Our target is a heavy metal response regulator from Pseudomonadota, possibly just one domain of it.

Here is the target sequence: MWVDDTPKNNSYLVASLQEMGHIVDIALDTEEGIRKFEESPYDIVISDMDRPEDKKAGITLARTIQTIRSDVPYFIFCGGWAAKNLREESLSAGVTEITSSGTTLLSRLPLENGS

And here is the minibinder we start from: SEEARRSILSNPTMRALFAAQDAVRDVWLQVKSLYREAEAIKRREGGGSPATLREIRESAGTMGPLSGIRDALFPDVLATLARLREERRRAAAA

The predicted pose of the binder on its target:
């Protein structure tokens, strides 16, 4: 699942994941992300950091996801400032990796045979 | 597949396209942050610094062109992915 209020900013990466044979389900906000996560099993969660309602929405969602299922890898894909300045807080909240690099994101995702 | 991931991540064209998208995304996020700051200033009362207001005006002017560049390059992303898929297909046949 990919949570981002501006999903076009990830279009190249989404197309690449689909080429790798993965299904990418998009949620446009934190509430939609939580609802979808509760309704279906997801292998991986990717989120942005900054959403209109919360500058740290990516961390807030990570904490919520962890209370539902603690074994799901959670990645934050964000701007350079957040990747640098919010790294420690993100990792403390159970985020697997935070990055501003699409190449790094695709390299670090635990993509086996995803659904 | 892992073969597809390796193929895509090692391709210089795909790496350049990802870097371009990263740059566009970073600018977009900076502009979004400036808009949020402007809203906070308006809410606190009647004014922003001249430098902050100038930055907001300039950033608003960059959002449209950046979206256009991202969208104009998306067909190249799809074409490159298709080319890499064909290369993997041929390598598997050999």

All the structures and effects we discuss come from computation, and none has been measured by experiment.

Our first candidate changes the starting design, our reference for now, by V77M. With this mutation in place, predicted binding is about the same as for the reference. Valine 77, in the binder's third helix, rests against the target's Y12, and so does methionine. The longer side chain finds no new partner, and we keep valine.

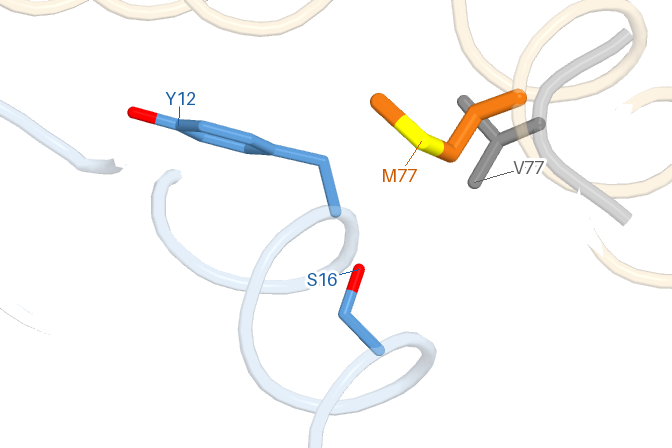
V77M beside the target's Y12 and S16, with the old side chain in gray, the new one in orange and target residues in blue. Throughout, dashed lines are the polar contacts of just the one model drawn; the text counts only contacts that most of the models share.

Next come R36Y and L81F together, and what they produce is weaker predicted binding. In the reference, R36 on helix 2 forms a salt bridge with the target's D50 and a hydrogen bond to its R51 backbone, while L81 on helix 3 lies against the target's A15, S16 and E19. The candidate cannot be placed reliably on the target. Lost charge or added bulk could be responsible, and we take neither mutation forward.

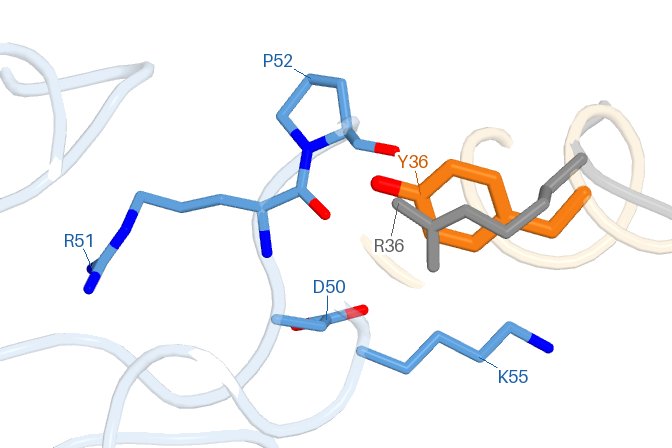
R36Y with the target's D50, R51, P52 and K55.

The pair I69L and R70V, both in helix 3, likely leaves complex formation unaffected. Position 69 hardly reaches the target to begin with. Valine 70 gives up the arginine's packing on the target's K8 and its hydrogen bond to N9, but retains contact with Y12, including a hydrogen bond from the binder's backbone. So the arginine's long reach seems dispensable here. The reference stands.

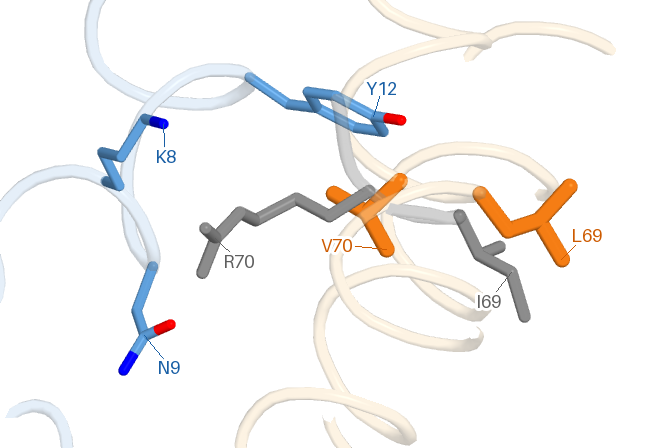
I69L and R70V near the target's K8, N9 and Y12.

With K32I in place, predicted binding is far weaker than for the reference. This helix 2 lysine makes a salt bridge with D5, in a target loop. Isoleucine offers that carboxylate neither charge nor a hydrogen bond, which plausibly explains why no dependable complex emerges. Lysine stays.

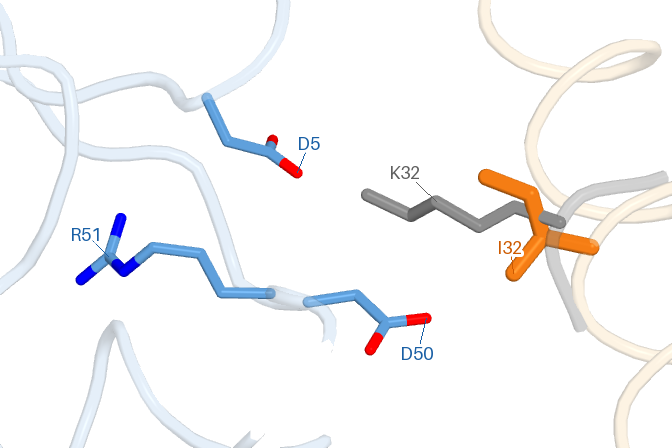
K32I with the target's D5, D50 and R51.

What R85L produces is weaker binding in the model. R85, on helix 3, both lies along the target's E19 and pairs with its charge. With leucine the binding arrangement becomes uncertain, suggesting that nonpolar contact cannot stand in for the salt bridge. We keep arginine.

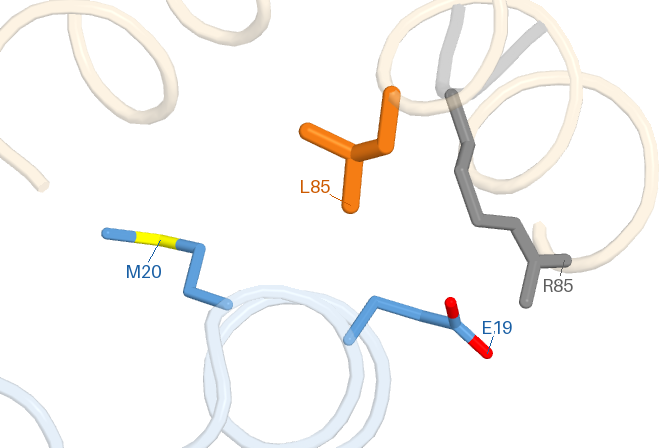
R85L beside the target's E19 and M20.

F18E likely disfavors complex formation, and strongly. The phenylalanine, on helix 2, nestles among the target's Y12, L13, S16 and L106. Glutamate would remove the ring and push a charge into largely hydrophobic surroundings, a probable reason why the model cannot settle on a complex. We leave it behind.

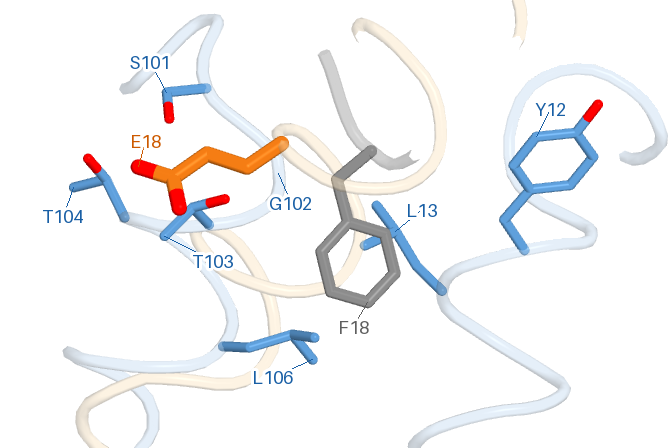
F18E laid onto the earlier design's pose, with the target's Y12, L13, T103 and L106.

With L81N in place, binding is predicted to be far weaker than for the reference. Asparagine is close to leucine in size but polar, and no reliable arrangement shows what becomes of the packing on the target's A15, S16 and E19. This position seems to need a nonpolar surface, perhaps of leucine's particular shape, given the earlier pair containing L81F. Leucine remains.

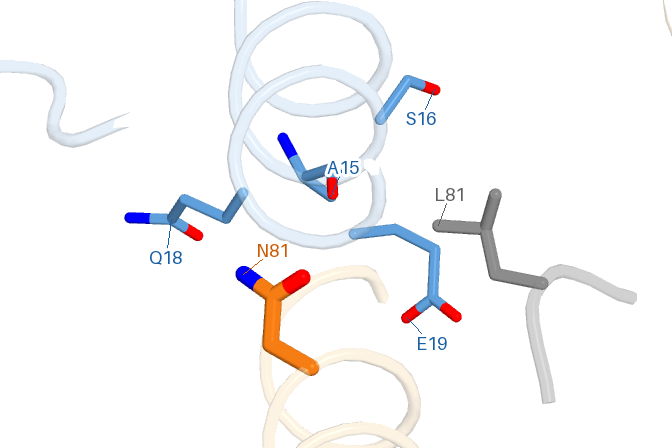
L81N laid onto the earlier design's pose, with the target's A15, S16 and E19.

What Q21M produces is tighter predicted binding. Glutamine 21, on helix 2, hydrogen-bonds to the target's S11 and to the backbone of N9 and Y12. Methionine gives all that up and simply leans on Y12. Hydrogen bonds at an interface must repay the cost of shedding water, so perhaps these were worth less than a nonpolar contact with the ring. This becomes our reference.

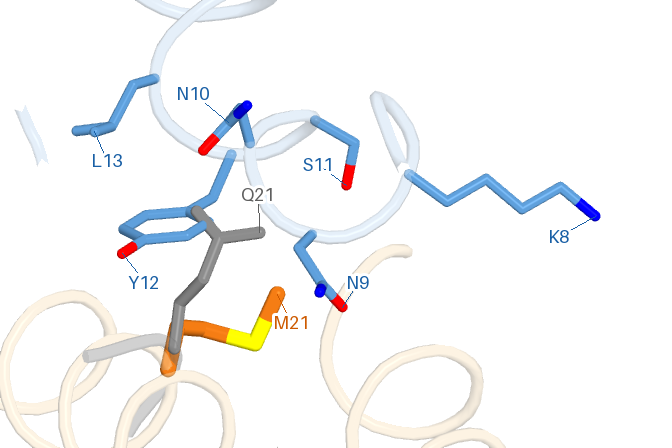
Q21M beside the target's K8 through L13.

F18Y likely leaves complex formation unaffected. Tyrosine preserves the packing on the target's Y12, L13 and L106 and adds a hydrogen bond to S16. It loses the touch on the target's T103, and the binder's A4 and L9 also shed contacts. The ring appears to be what matters, with the hydroxyl merely tolerated, so we stay with phenylalanine.

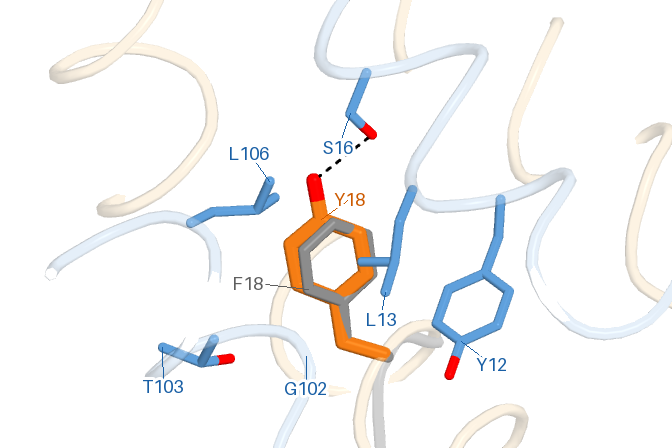
F18Y among the target's Y12, L13, S16, T103 and L106.

With M21L in place, computed binding is about the same as for the reference. Leucine meets the target's Y12 just as methionine does, which supports the idea that this position rewards hydrophobic character more than one exact shape. Methionine is retained.

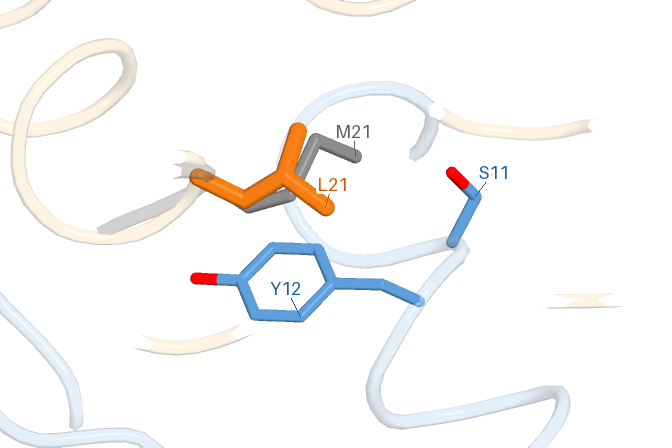
M21L next to the target's S11 and Y12.

What E2R produces is much tighter predicted binding. Neither residue, at the start of helix 1, holds a steady contact with the target, and the binder's R5 and L9 actually lose some interactions. The contacts do not explain this result. The target's E112 is nearby, so removing a negative charge might relieve repulsion, but that is conjecture. We adopt this as the reference.

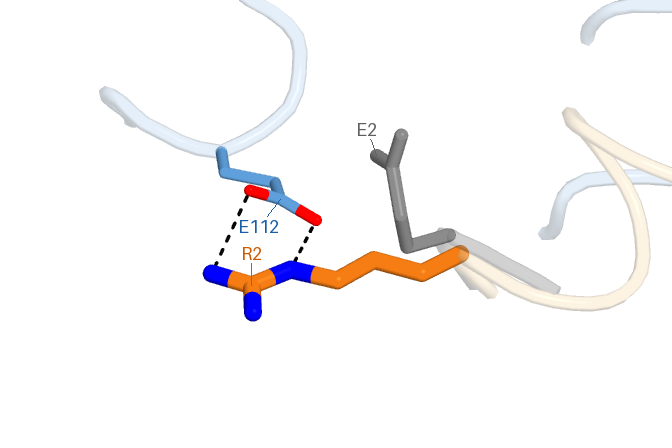
E2R and the target's E112.

L78Y likely disfavors complex formation. Leucine 78, on helix 3, only grazes the target's A15, and tyrosine makes no lasting contact. Farther away, the binder's R36 stops packing on the target's P52. The larger ring may disturb how the binder's helices sit, though the contacts say little about it. We keep leucine.

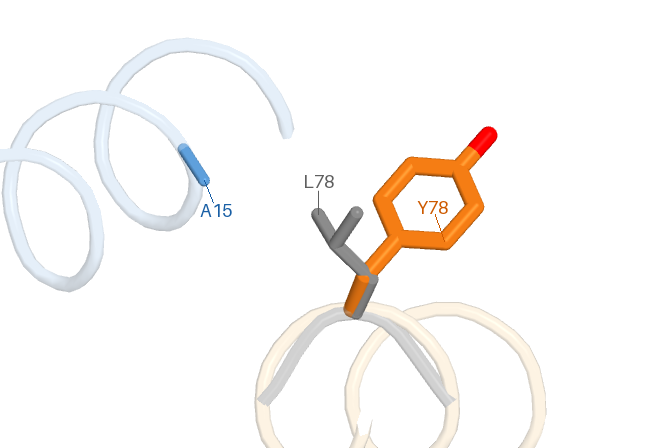
L78Y near the target's A15.

With L34R in place, predicted binding is stronger than for the reference. Position 34 is on helix 2, and neither leucine nor arginine engages the target, so the interface offers no direct explanation. An effect on the binder's own fold or overall charge is possible. We carry the arginine forward in a new reference.

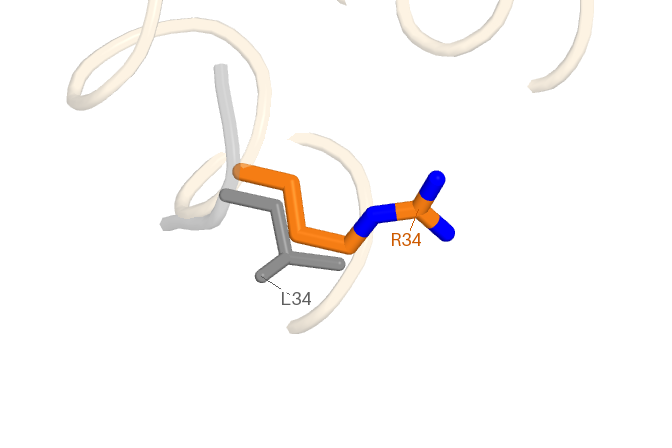
L34R, with no target residue close enough to be drawn.

What I8H and R70T produce together is much weaker predicted binding. In the reference, I8 on helix 1 lies against the target's E19 and M20, and R70 reaches its K8 and N9. The candidate has no trustworthy placement. Since valine was tolerated at 70, suspicion falls on the more polar histidine beside the target's M20, but the two mutations are not separated here. Both are dropped.

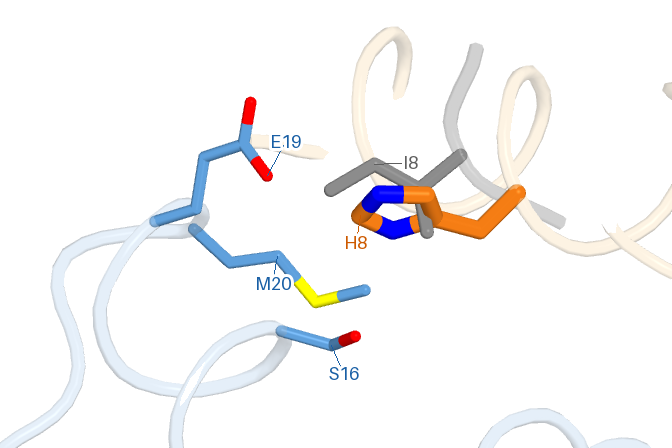
I8H with the target's S16, E19 and M20.

D76P likely leaves complex formation unaffected. Neither residue makes steady contact with the target, and the only addition is the binder's R70 packing on the target's N9. Proline often disrupts a helix, yet the model tolerates it at this point in helix 3. We keep the reference.

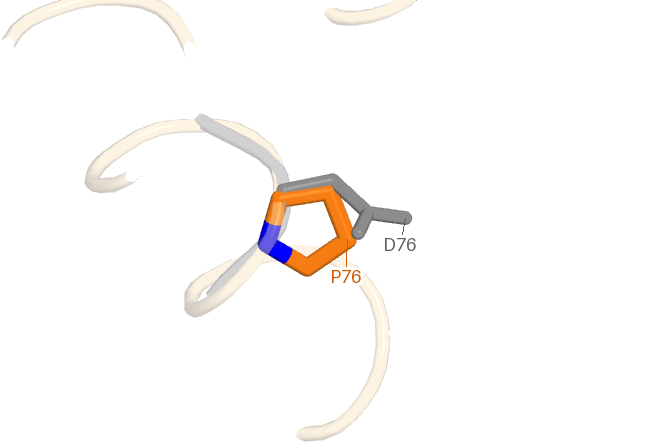
D76P, with no target residue within drawing range.

With W28Y and P65V in place, binding is predicted to be stronger than for the reference. On helix 2, tyrosine covers the target's T6 and N9 as tryptophan did, while position 65 in helix 3 stays out of contact. The binder's K32 gains a hydrogen bond to the target's T6. Its R36 gains a salt bridge with the target's D5, while giving up hydrogen bonds to the backbone of R51 and P52. The smaller ring might let these side chains resettle, or replacing proline might steady the helix. We cannot apportion the credit, and both mutations enter the reference.

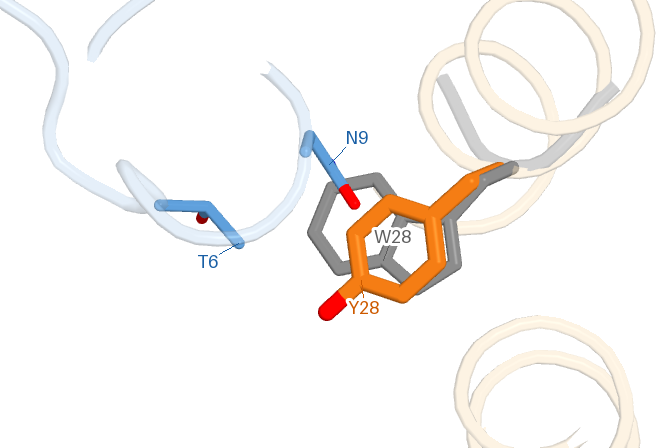
W28Y against the target's T6 and N9.

What R2H produces is essentially unaltered predicted binding. In the current reference, R2 touches the target's S115. Histidine loses that contact, while the binder's A4 regains one with the target's M20. Because histidine is mostly neutral, the earlier gain may owe more to removing glutamate than to adding a positive charge. Arginine stays.

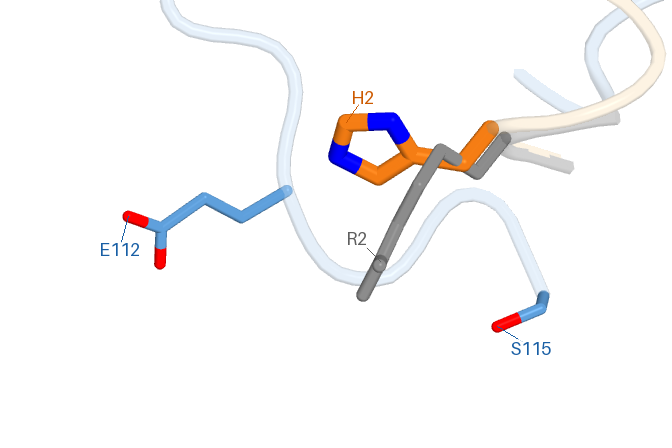
R2H near the target's E112 and S115.

D26T with L29Y, both on helix 2, likely disfavors complex formation. Aspartate 26 sits against the target's G79 and hydrogen-bonds to the G80 backbone, whereas threonine only brushes G79. Tyrosine 29 does more than the leucine, hydrogen-bonding to the target's D4 and packing on N9, but the binder's R25 loses its bond to the target's C78 backbone. A looser hold on that loop may outweigh the new contacts, though either mutation could be responsible. We keep neither.

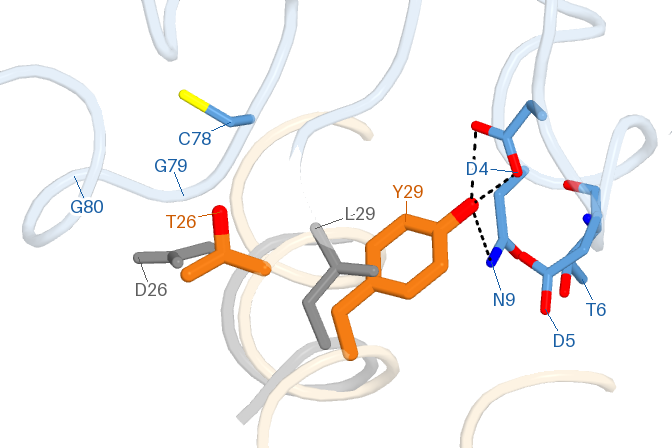
D26T and L29Y with the target's D4, N9, C78, G79 and G80.

Our best design, then, carries E2R, Q21M, W28Y, L34R and P65V. It is confidently modelled on the target and predicted to bind far better than the starting design.

Here is its sequence: SREARRSILSNPTMRALFAAMDAVRDVYLQVKSRYREAEAIKRREGGGSPATLREIRESAGTMGVLSGIRDALFPDVLATLARLREERRRAAAA

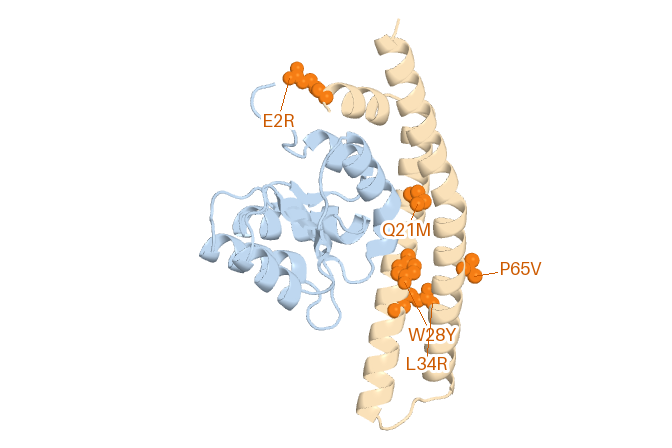
The final complex, with the target in pale blue, the binder in pale orange and side chains that differ from the start as orange spheres.

So what does this target want from a binder? The predictions favor nonpolar cover for the target helix running from Y12 to M20: an aromatic ring at binder position 18, methionine or leucine at 21, and leucine at 81. The binder's I8, F74 and V77 extend that cover, although their individual importance is less established.

Around it, the predictions favor positive side chains facing the target's acids, most clearly K32 against D5 and R85 against E19. The model also pairs the binder's R25, R36 and R88 with the target's D4, D50 and E19, respectively, and places the binder's D26 against the target's G80 backbone, but none of these was changed alone. Away from the main interface, it prefers arginine or histidine to glutamate at 2, and arginine to leucine at 34.

What the predictions warn against is a charge at 18, a polar side chain at 81, a bulky ring at 78, and hydrophobic replacements for the salt bridges at 32 and 85. An extra hydrogen bond, by itself, is no promise of better predicted binding.